Side-chain changes in a nanobody against a fungal thioredoxin

A tryptophan sits immediately before the cysteine-glycine-proline-cysteine motif that thioredoxins use to reduce disulfides. The target here is one such thioredoxin, from Agaricomycetidae, and the binder is a nanobody (VHH). All structures are computed, so every effect on binding is a prediction rather than a measurement.

Target sequence: MVEKIESMEQFQKLINGDVPVVIDCYADWCGPCRTIAPIFAKLSDEFTQVKFYKLNIDEQQDISNKLQIRSIPAFFIFRKGNKIEELVGANPSALRVRIHRSLAGCPS

Starting nanobody: QVQLVESGGGLVQAGGSLRLSCAVSGRTISTYFLGWFRQAPGKEREFVAGISWSGGSTYVADSAKGRFTISRDNAKNSVYLQMDSLKPEDTALYYCAAISTDYVENWDSASAYSYWGQGTQVTVSS

The two are predicted to dock like this:
Amino acid sequence: MVEKIESMEQFQKLINGDVPVVIDCYADWCGPCRTIAPIFAKLSDEFTQVKFYKLNIDEQQDISNKLQIRSIPAFFIFRKGNKIEELVGANPSALRVRIHRSLAGCPS
Amino acid sequence: QVQLVESGGGLVQAGGSLRLSCAVSGRTISTYFLGWFRQAPGKEREFVAGISWSGGSTYVADSAKGRFTISRDNAKNSVYLQMDSLKPEDTALYYCAAISTDYVENWDSASAYSYWGQGTQVTVSS
């Protein structure tokens, strides 16, 4: 399930958690963003150990500026306050690899 | 097809202001993302500011934040670049460009844009 980030406070809590969070940064006007969105949703059903969120960069300009977003779609994976993965562009296979890798970076 | 015509360039003293206009003609401007780029002699075209026509969302390069504002006028099918606090390094040929929102990912890359105006010269004297 893909949930929406609606505030800076929510964003800060999410990225500081123990579970990897992958964030789909998008804008409503962006065609490629719409194309990858259903794929992102499908990945959220596949990787149940990862939190899946989306961020509208026009609605959350302070967060977008903090992330220095200059291209969309952009994907960020955070854990324990650290950005551990980043992807720019609508590339489903590259996105899957990064999500999978975010779990392998966990101590076990 | 989309045609873009820039106007409003000129000579201005440092600290001054100019307003550039981009008149857009052709099909369905509402499905386009429009950008202003500039090119100083011997340099690559660089992104200045952009706007998604339908949503009115604006994006401004770091070098221009706080000084330049992009806007649109639906009635006149025009996009404007208000340039305040101008510096000599802002001297360049300024271009209006457009790309369909169906294809835009990288709004700050000149190679992403399909349609270009002829450019309007801005010269900022010290």

Numbering runs sequentially along each chain, without an antibody scheme. Residues belong to the binder unless marked as the target's. Each mutant is built on and compared with the current lead, initially the starting nanobody, which has no reliable placement on the target.

V104W enlarges a CDR3 valine that has no assignable contacts. Is this mutant predicted to bind more or less avidly? Less avidly, it seems. The placement remains uncertain, so contacts cannot explain the decline, and the change is dropped.

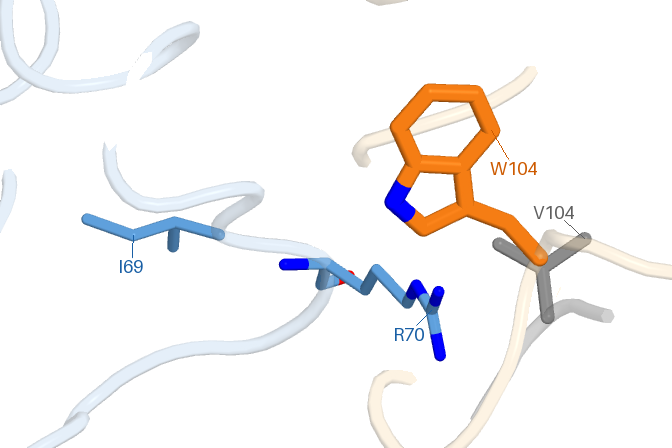
V104W near target I69 and R70, with the old binder overlaid on the new pose, the old side chain gray, the new one orange and target residues blue. These views use one predicted model apiece and draw its polar contacts as dashes; the description keeps to bonds found in a majority of the models.

S52T/Y59F adds a methyl group and removes a hydroxyl in CDR2, where neither old residue has a defined partner. Does it compromise predicted binding? Yes, it does. There is still no dependable complex to interpret, and the starting nanobody stays the current lead.

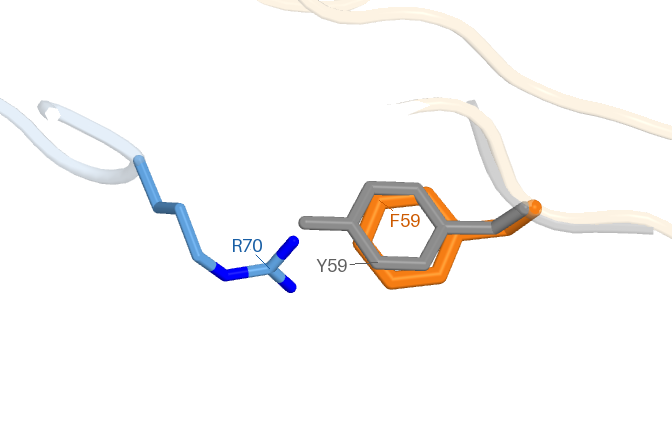
Y59F near target R70, with the old binder overlaid on the new pose.

S52P/I99F changes the same serine and a CDR3 isoleucine, also without known contacts. Is it worth synthesizing for tighter binding? Likely so, since the predicted gain is large, and it becomes the current lead. The nanobody now has a defined position, with P52 against target W29, while F99 makes no consistent contact. Proline's ring suits a flat indole face and may stiffen CDR2, though this pair cannot show which change is responsible.

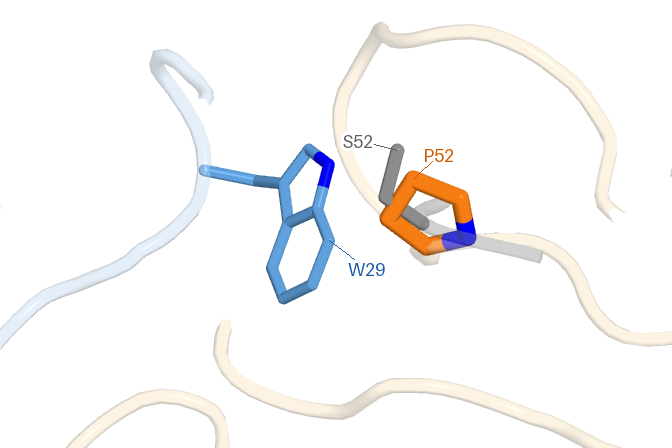
S52P beside target W29.

Y59I replaces a CDR2 tyrosine that hydrogen-bonds to target W29 and D58 and rests against target W29 and I57. Does modelled binding grow more or less avid? Less, it seems, so tyrosine stays. I59 has no lasting contact, although the S57 backbone gains a hydrogen bond to target D58. The short, branched side chain probably gives up the tyrosine's reach without enough compensation.

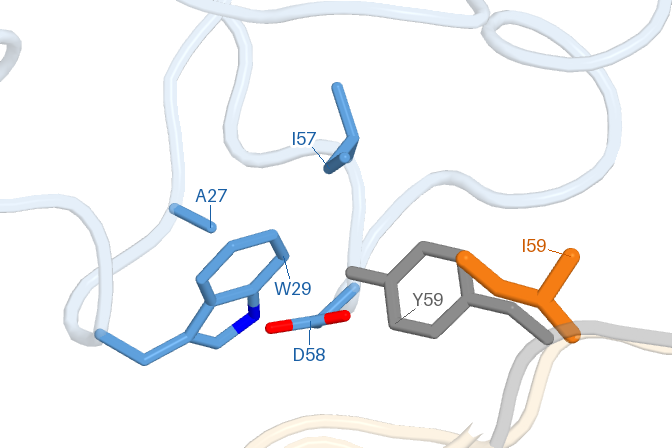
Y59I with target A27, W29, I57 and D58.

S57E/T101M alters two small polar residues. S57 in CDR2 leans on target D58, while T101 in CDR3 touches target W29 and hydrogen-bonds to the backbones of target W29 and G31. Is predicted binding compromised? Yes, severely, and the mutant has no reliable placement. Glutamate may repel target D58, and methionine lacks threonine's hydroxyl, but their effects cannot be separated.

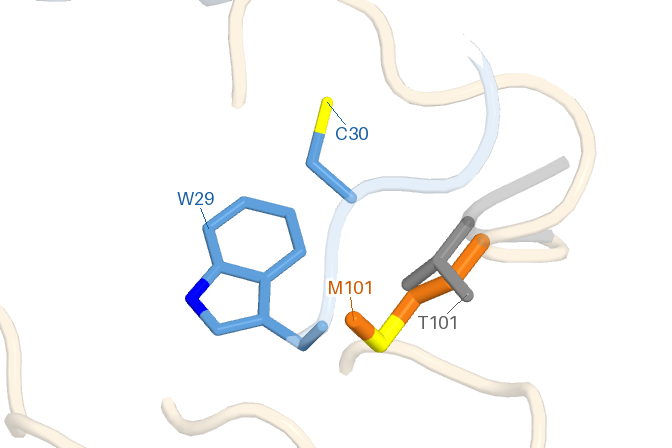
T101M near target W29 and C30, with the mutant overlaid on the earlier pose.

Y59M/D108Y replaces the tyrosine contacting target W29, I57 and D58, along with a CDR3 aspartate salt-bridged to target R70. Is this one worth making? Probably, as predicted binding improves, and both changes are carried forward. M59 only grazes the tyrosine's former partners, and Y108 lies against target R70. S57 gains a backbone hydrogen bond to target D58 and contact with target Q61, while E105 loses its backbone bond to target S71. An aromatic ring beside arginine, or the better seating of S57, may outweigh the losses.

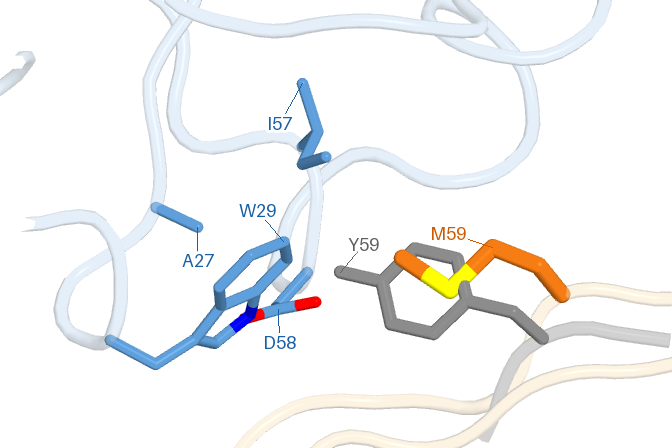
Y59M with target A27, W29, I57 and D58.

V104H changes a valine now nestled against target W29 and C30. Should we expect more or less avid binding? Far less, by the prediction, and the complex is no longer well defined. A larger, polar ring plausibly fits poorly against this nonpolar patch.

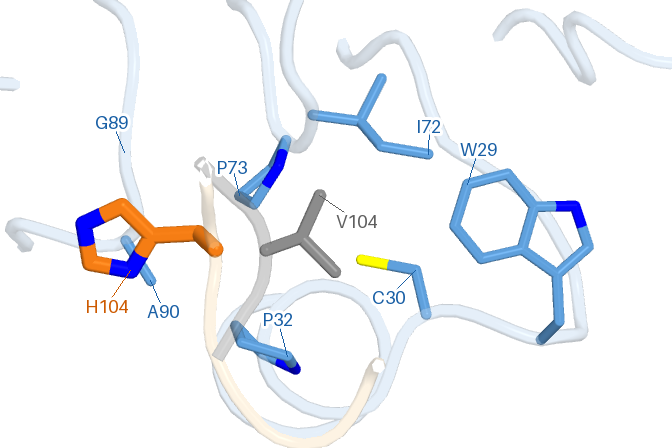
V104H among target W29, C30, P32, I72, P73, G89 and A90.

P52Q/Y108W replaces the proline on target W29 and the tyrosine on target R70. Does it compromise modelled binding relative to the current lead? Yes, greatly. No trustworthy arrangement remains. Flexible, polar glutamine may be a poor substitute for the proline ring, but the bulkier tryptophan could also contribute.

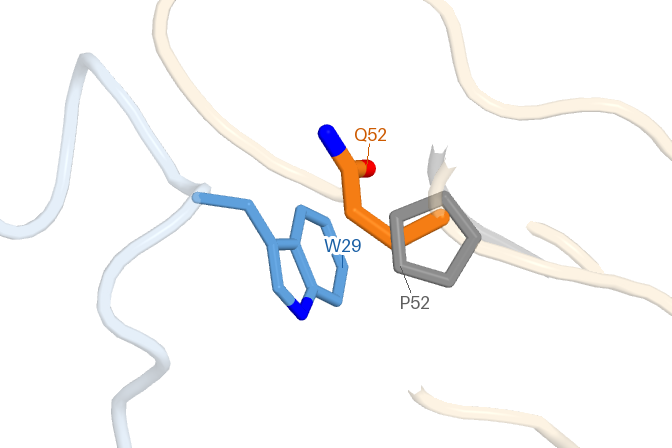
P52Q near target W29, with the mutant overlaid on the earlier pose.

E105Y changes a CDR3 glutamate that only brushes target R70 and S71. Does it merit synthesis as a tighter binder? Likely yes: predicted binding improves, making this the current lead. Y105 settles against target W29, C30 and P32 and forms a backbone-to-backbone hydrogen bond with target I72. Y103 gains a hydrogen bond to the target V88 backbone and contact with target G89, S57 trades packing for a hydrogen bond at target Q61, and T101 lets go of target W29. The ring probably covers the nonpolar active-site surface better than a carboxylate can, helping to seat the neighbouring loop.

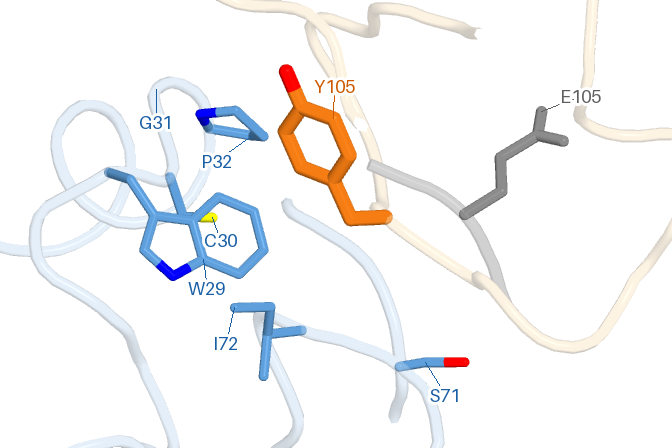
E105Y with target W29, C30, G31, P32, S71 and I72.

W107E replaces a CDR3 tryptophan that lies along target I69, R70, S71 and I72 and pairs backbones with target R70. Is the expected binding more or less avid? Much less, it seems, with no credible docked position. Glutamate presumably cannot replace the indole's broad surface, and its charge would be costly to bury.

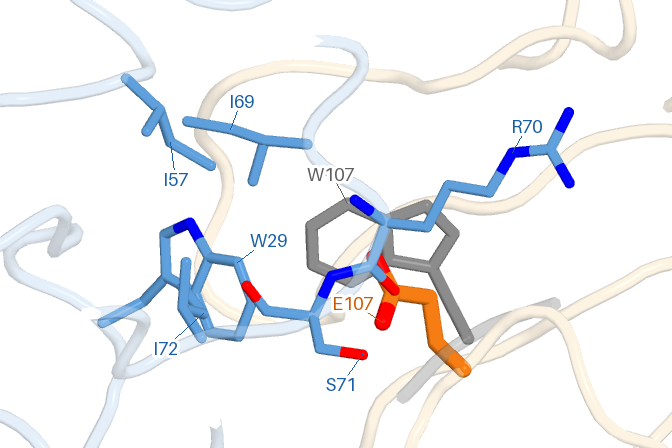
W107E near target W29, I57 and I69 through I72, with the mutant overlaid on the earlier pose.

G56I/Y103Q changes a CDR2 glycine that skims target W29 and D58, and a CDR3 tyrosine that covers target G89 and A90 and hydrogen-bonds to the backbones of target V88 and A90. Does predicted binding suffer? Yes, badly. Q103 merely brushes target P32. I56 meets target D58 and makes a backbone hydrogen bond to target Q61, but S57 loses its bonds to both. Extra packing by W53 and M59 on target W29 apparently cannot offset the losses, and either change could be responsible.

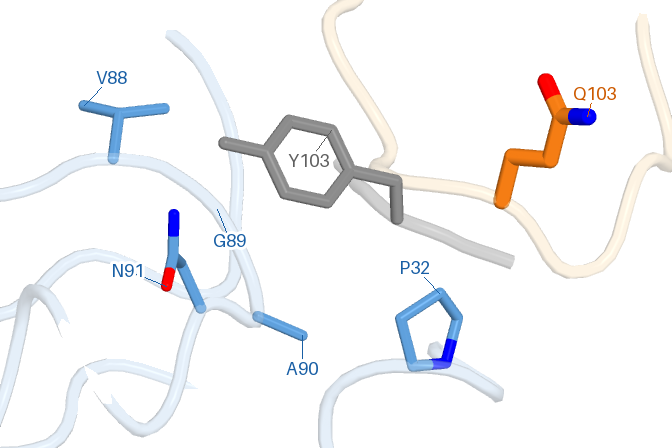
Y103Q with target P32, V88, G89, A90 and N91.

Y105F/Y108D removes the hydroxyl from the ring on target W29, C30 and P32 and restores aspartate beside target R70. Is it worth synthesizing? No, it is predicted to bind far worse. The salt bridge returns, but F105 packs against target W29 alone, and its backbone bond moves from target I72 to S71. Y103 loses its hydrogen bonds to target V88 and A90. This suggests a shift of CDR3, which cannot be assigned to either change alone.

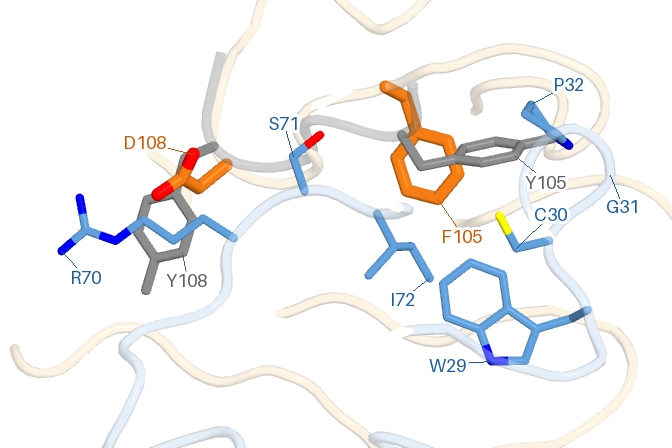
Y105F/Y108D with target W29 through P32 and R70 through I72.

M59R/T101V changes two lightly engaged residues, M59 near target W29 and I57, and T101 near target P32. Does the modelled nanobody bind more or less avidly? Far less, apparently. R59 forms a salt bridge with target D58, and V101 meets target W29 and pairs backbones with target G31. However, S57 loses its bond to target Q61, and Y103 its hold on target V88 and G89. The new contacts seem to come at the expense of more useful ones.

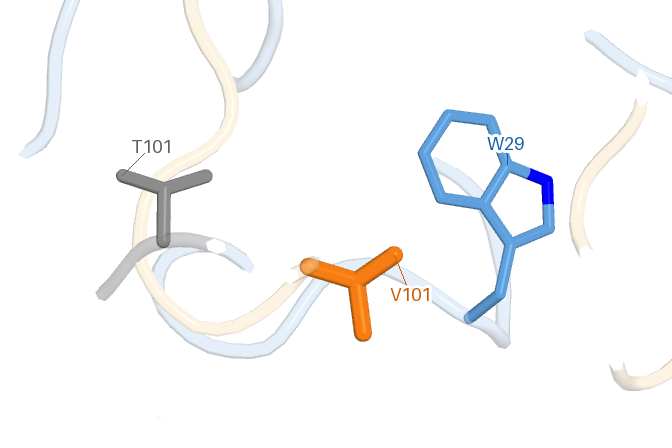
T101V near target W29, with the old binder overlaid on the new pose.

P52F/Y105L replaces two rings that touch target W29, the tyrosine also reaching target C30, P32 and I72. Does this compromise computed binding? Yes, sharply, and the nanobody's position becomes uncertain. Phenylalanine may be too large for the proline's place, or leucine too small for the tyrosine's.

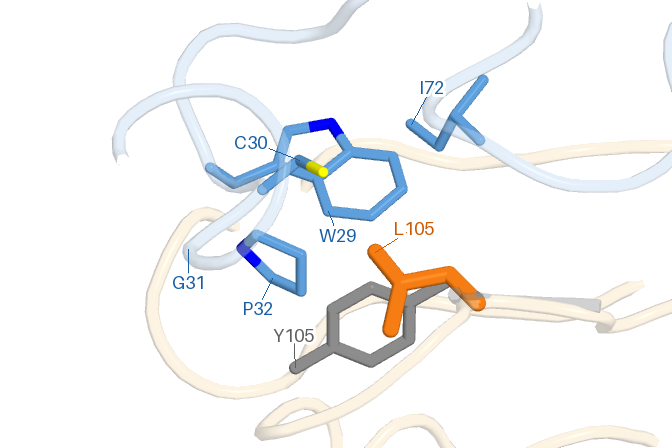
Y105L with target W29, C30, G31, P32 and I72.

G56I alone replaces the glycine that skims target W29 and D58. Would it be worth making? No, it is expected to bind much worse. I56 finds no stable partner, and S57 loses its hydrogen bond to target Q61. Glycine may allow a turn that isoleucine strains. Because this change is so damaging by itself, G56I/Y103Q says little about the cost of Y103Q.

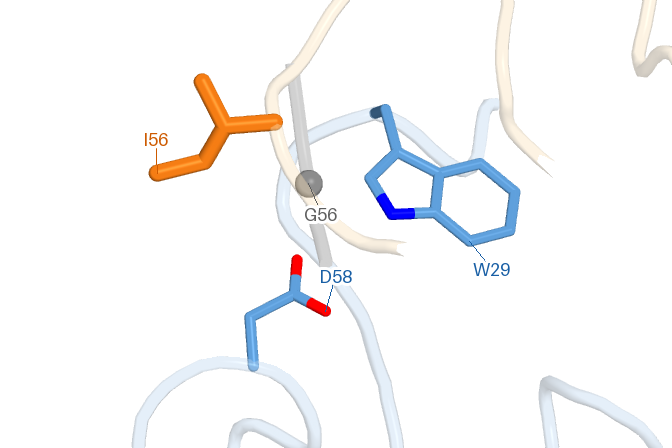
G56I beside target W29 and D58.

Y103W/Y105R replaces the tyrosine along target V88, G89 and A90 and the one on target W29, C30 and P32. Is binding predicted to be more or less avid? Less, it seems. W103 only grazes target P32, and R105 makes just a backbone hydrogen bond to target S71. Losing the tyrosines' contacts is the likely cause, perhaps softened by new contacts from M59 and T101 to target W29.

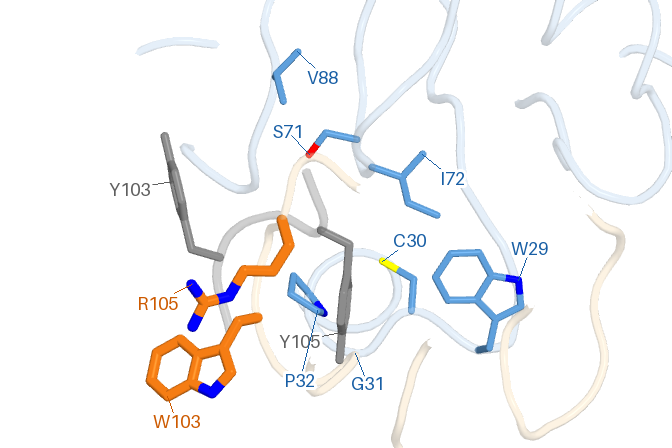
Y103W/Y105R with target W29 through P32, S71, I72 and V88.

S54R/V104I changes a CDR2 serine at the edge of target W29 and the valine, which in the current lead rests on target V88 and G89. Does it weaken predicted binding? Yes, by a wide margin. R54 stays peripheral, I104 hardly reaches target P32, and Y103 loses its hydrogen bonds to target V88 and A90. Even one extra carbon at position 104 may displace the loop, although the arginine cannot be ruled out.

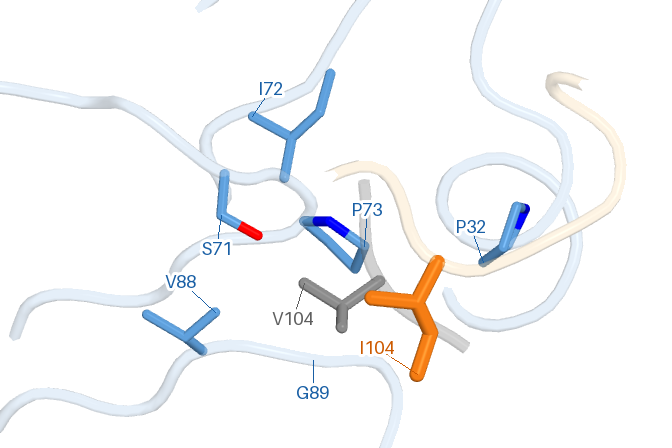
V104I with target P32, S71, I72, P73, V88 and G89.

P52S returns the proline on target W29 to the original serine. Is the reversion worth synthesizing? No, predicted binding is far worse, and the defined placement disappears although F99 remains. This isolates the proline as important to the current lead, probably through its packing, its rigidity or both.

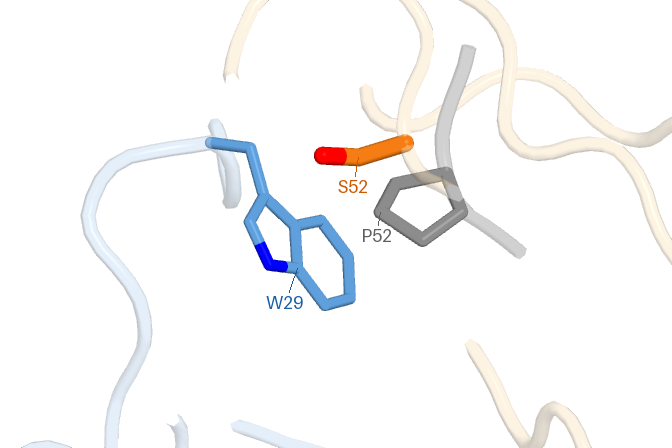
P52S beside target W29.

V104F/W107E replaces the valine on target V88 and G89 and the tryptophan along target I69 through I72. Is modelled binding more or less avid? Far less, it seems, with no dependable complex. W107E was already very damaging alone, so the phenylalanine's own effect is unknown.

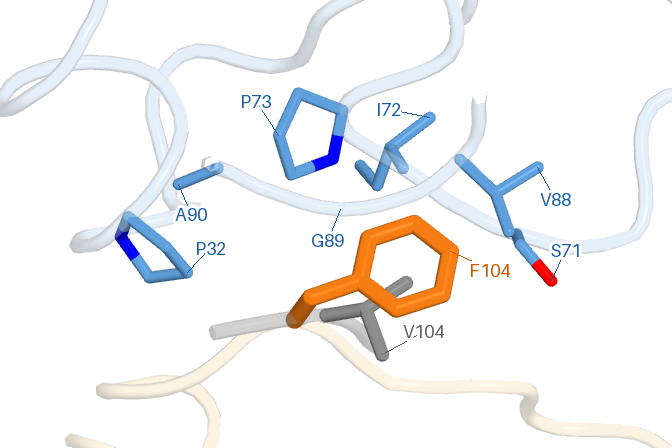
V104F near target P32, S71 through P73 and V88 through A90, with the mutant overlaid on the earlier pose.

The best design overall is S52P/Y59M/I99F/E105Y/D108Y. It has a confidently modelled interface and is predicted to bind far better than the starting nanobody.

Final sequence: QVQLVESGGGLVQAGGSLRLSCAVSGRTISTYFLGWFRQAPGKEREFVAGIPWSGGSTMVADSAKGRFTISRDNAKNSVYLQMDSLKPEDTALYYCAAFSTDYVYNWYSASAYSYWGQGTQVTVSS

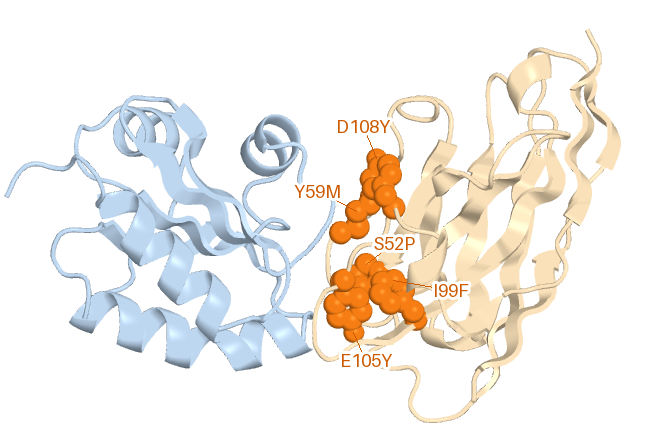
The whole final complex, with the target pale blue, the binder pale orange and side chains that differ from the start as orange spheres.

The predictions favor a binder that surrounds target W29 with rings: F33 from CDR1, a compact proline at 52, and a tyrosine at 105 that also covers target C30 and P32. They favor tryptophan at 107 along target I69 through I72, with the backbones of W107 and Y105 hydrogen-bonded to that stretch. Tyrosine at 103 and a small valine at 104 hold target V88 through A90, while glycine at 56 and serine at 57 suit the edge at target D58 and Q61. M59 and Y108, the latter against target R70, are supported only as a pair, and F99 has no demonstrated role.

The predictions disfavor replacing P52, adding bulk at 56 or 104, and putting an acid at 107. Mutants that add a salt bridge to target D58 or R70 while loosening Y103 also fare much worse, so a new contact is best judged by whether the existing ring packing and backbone hydrogen bonds survive it.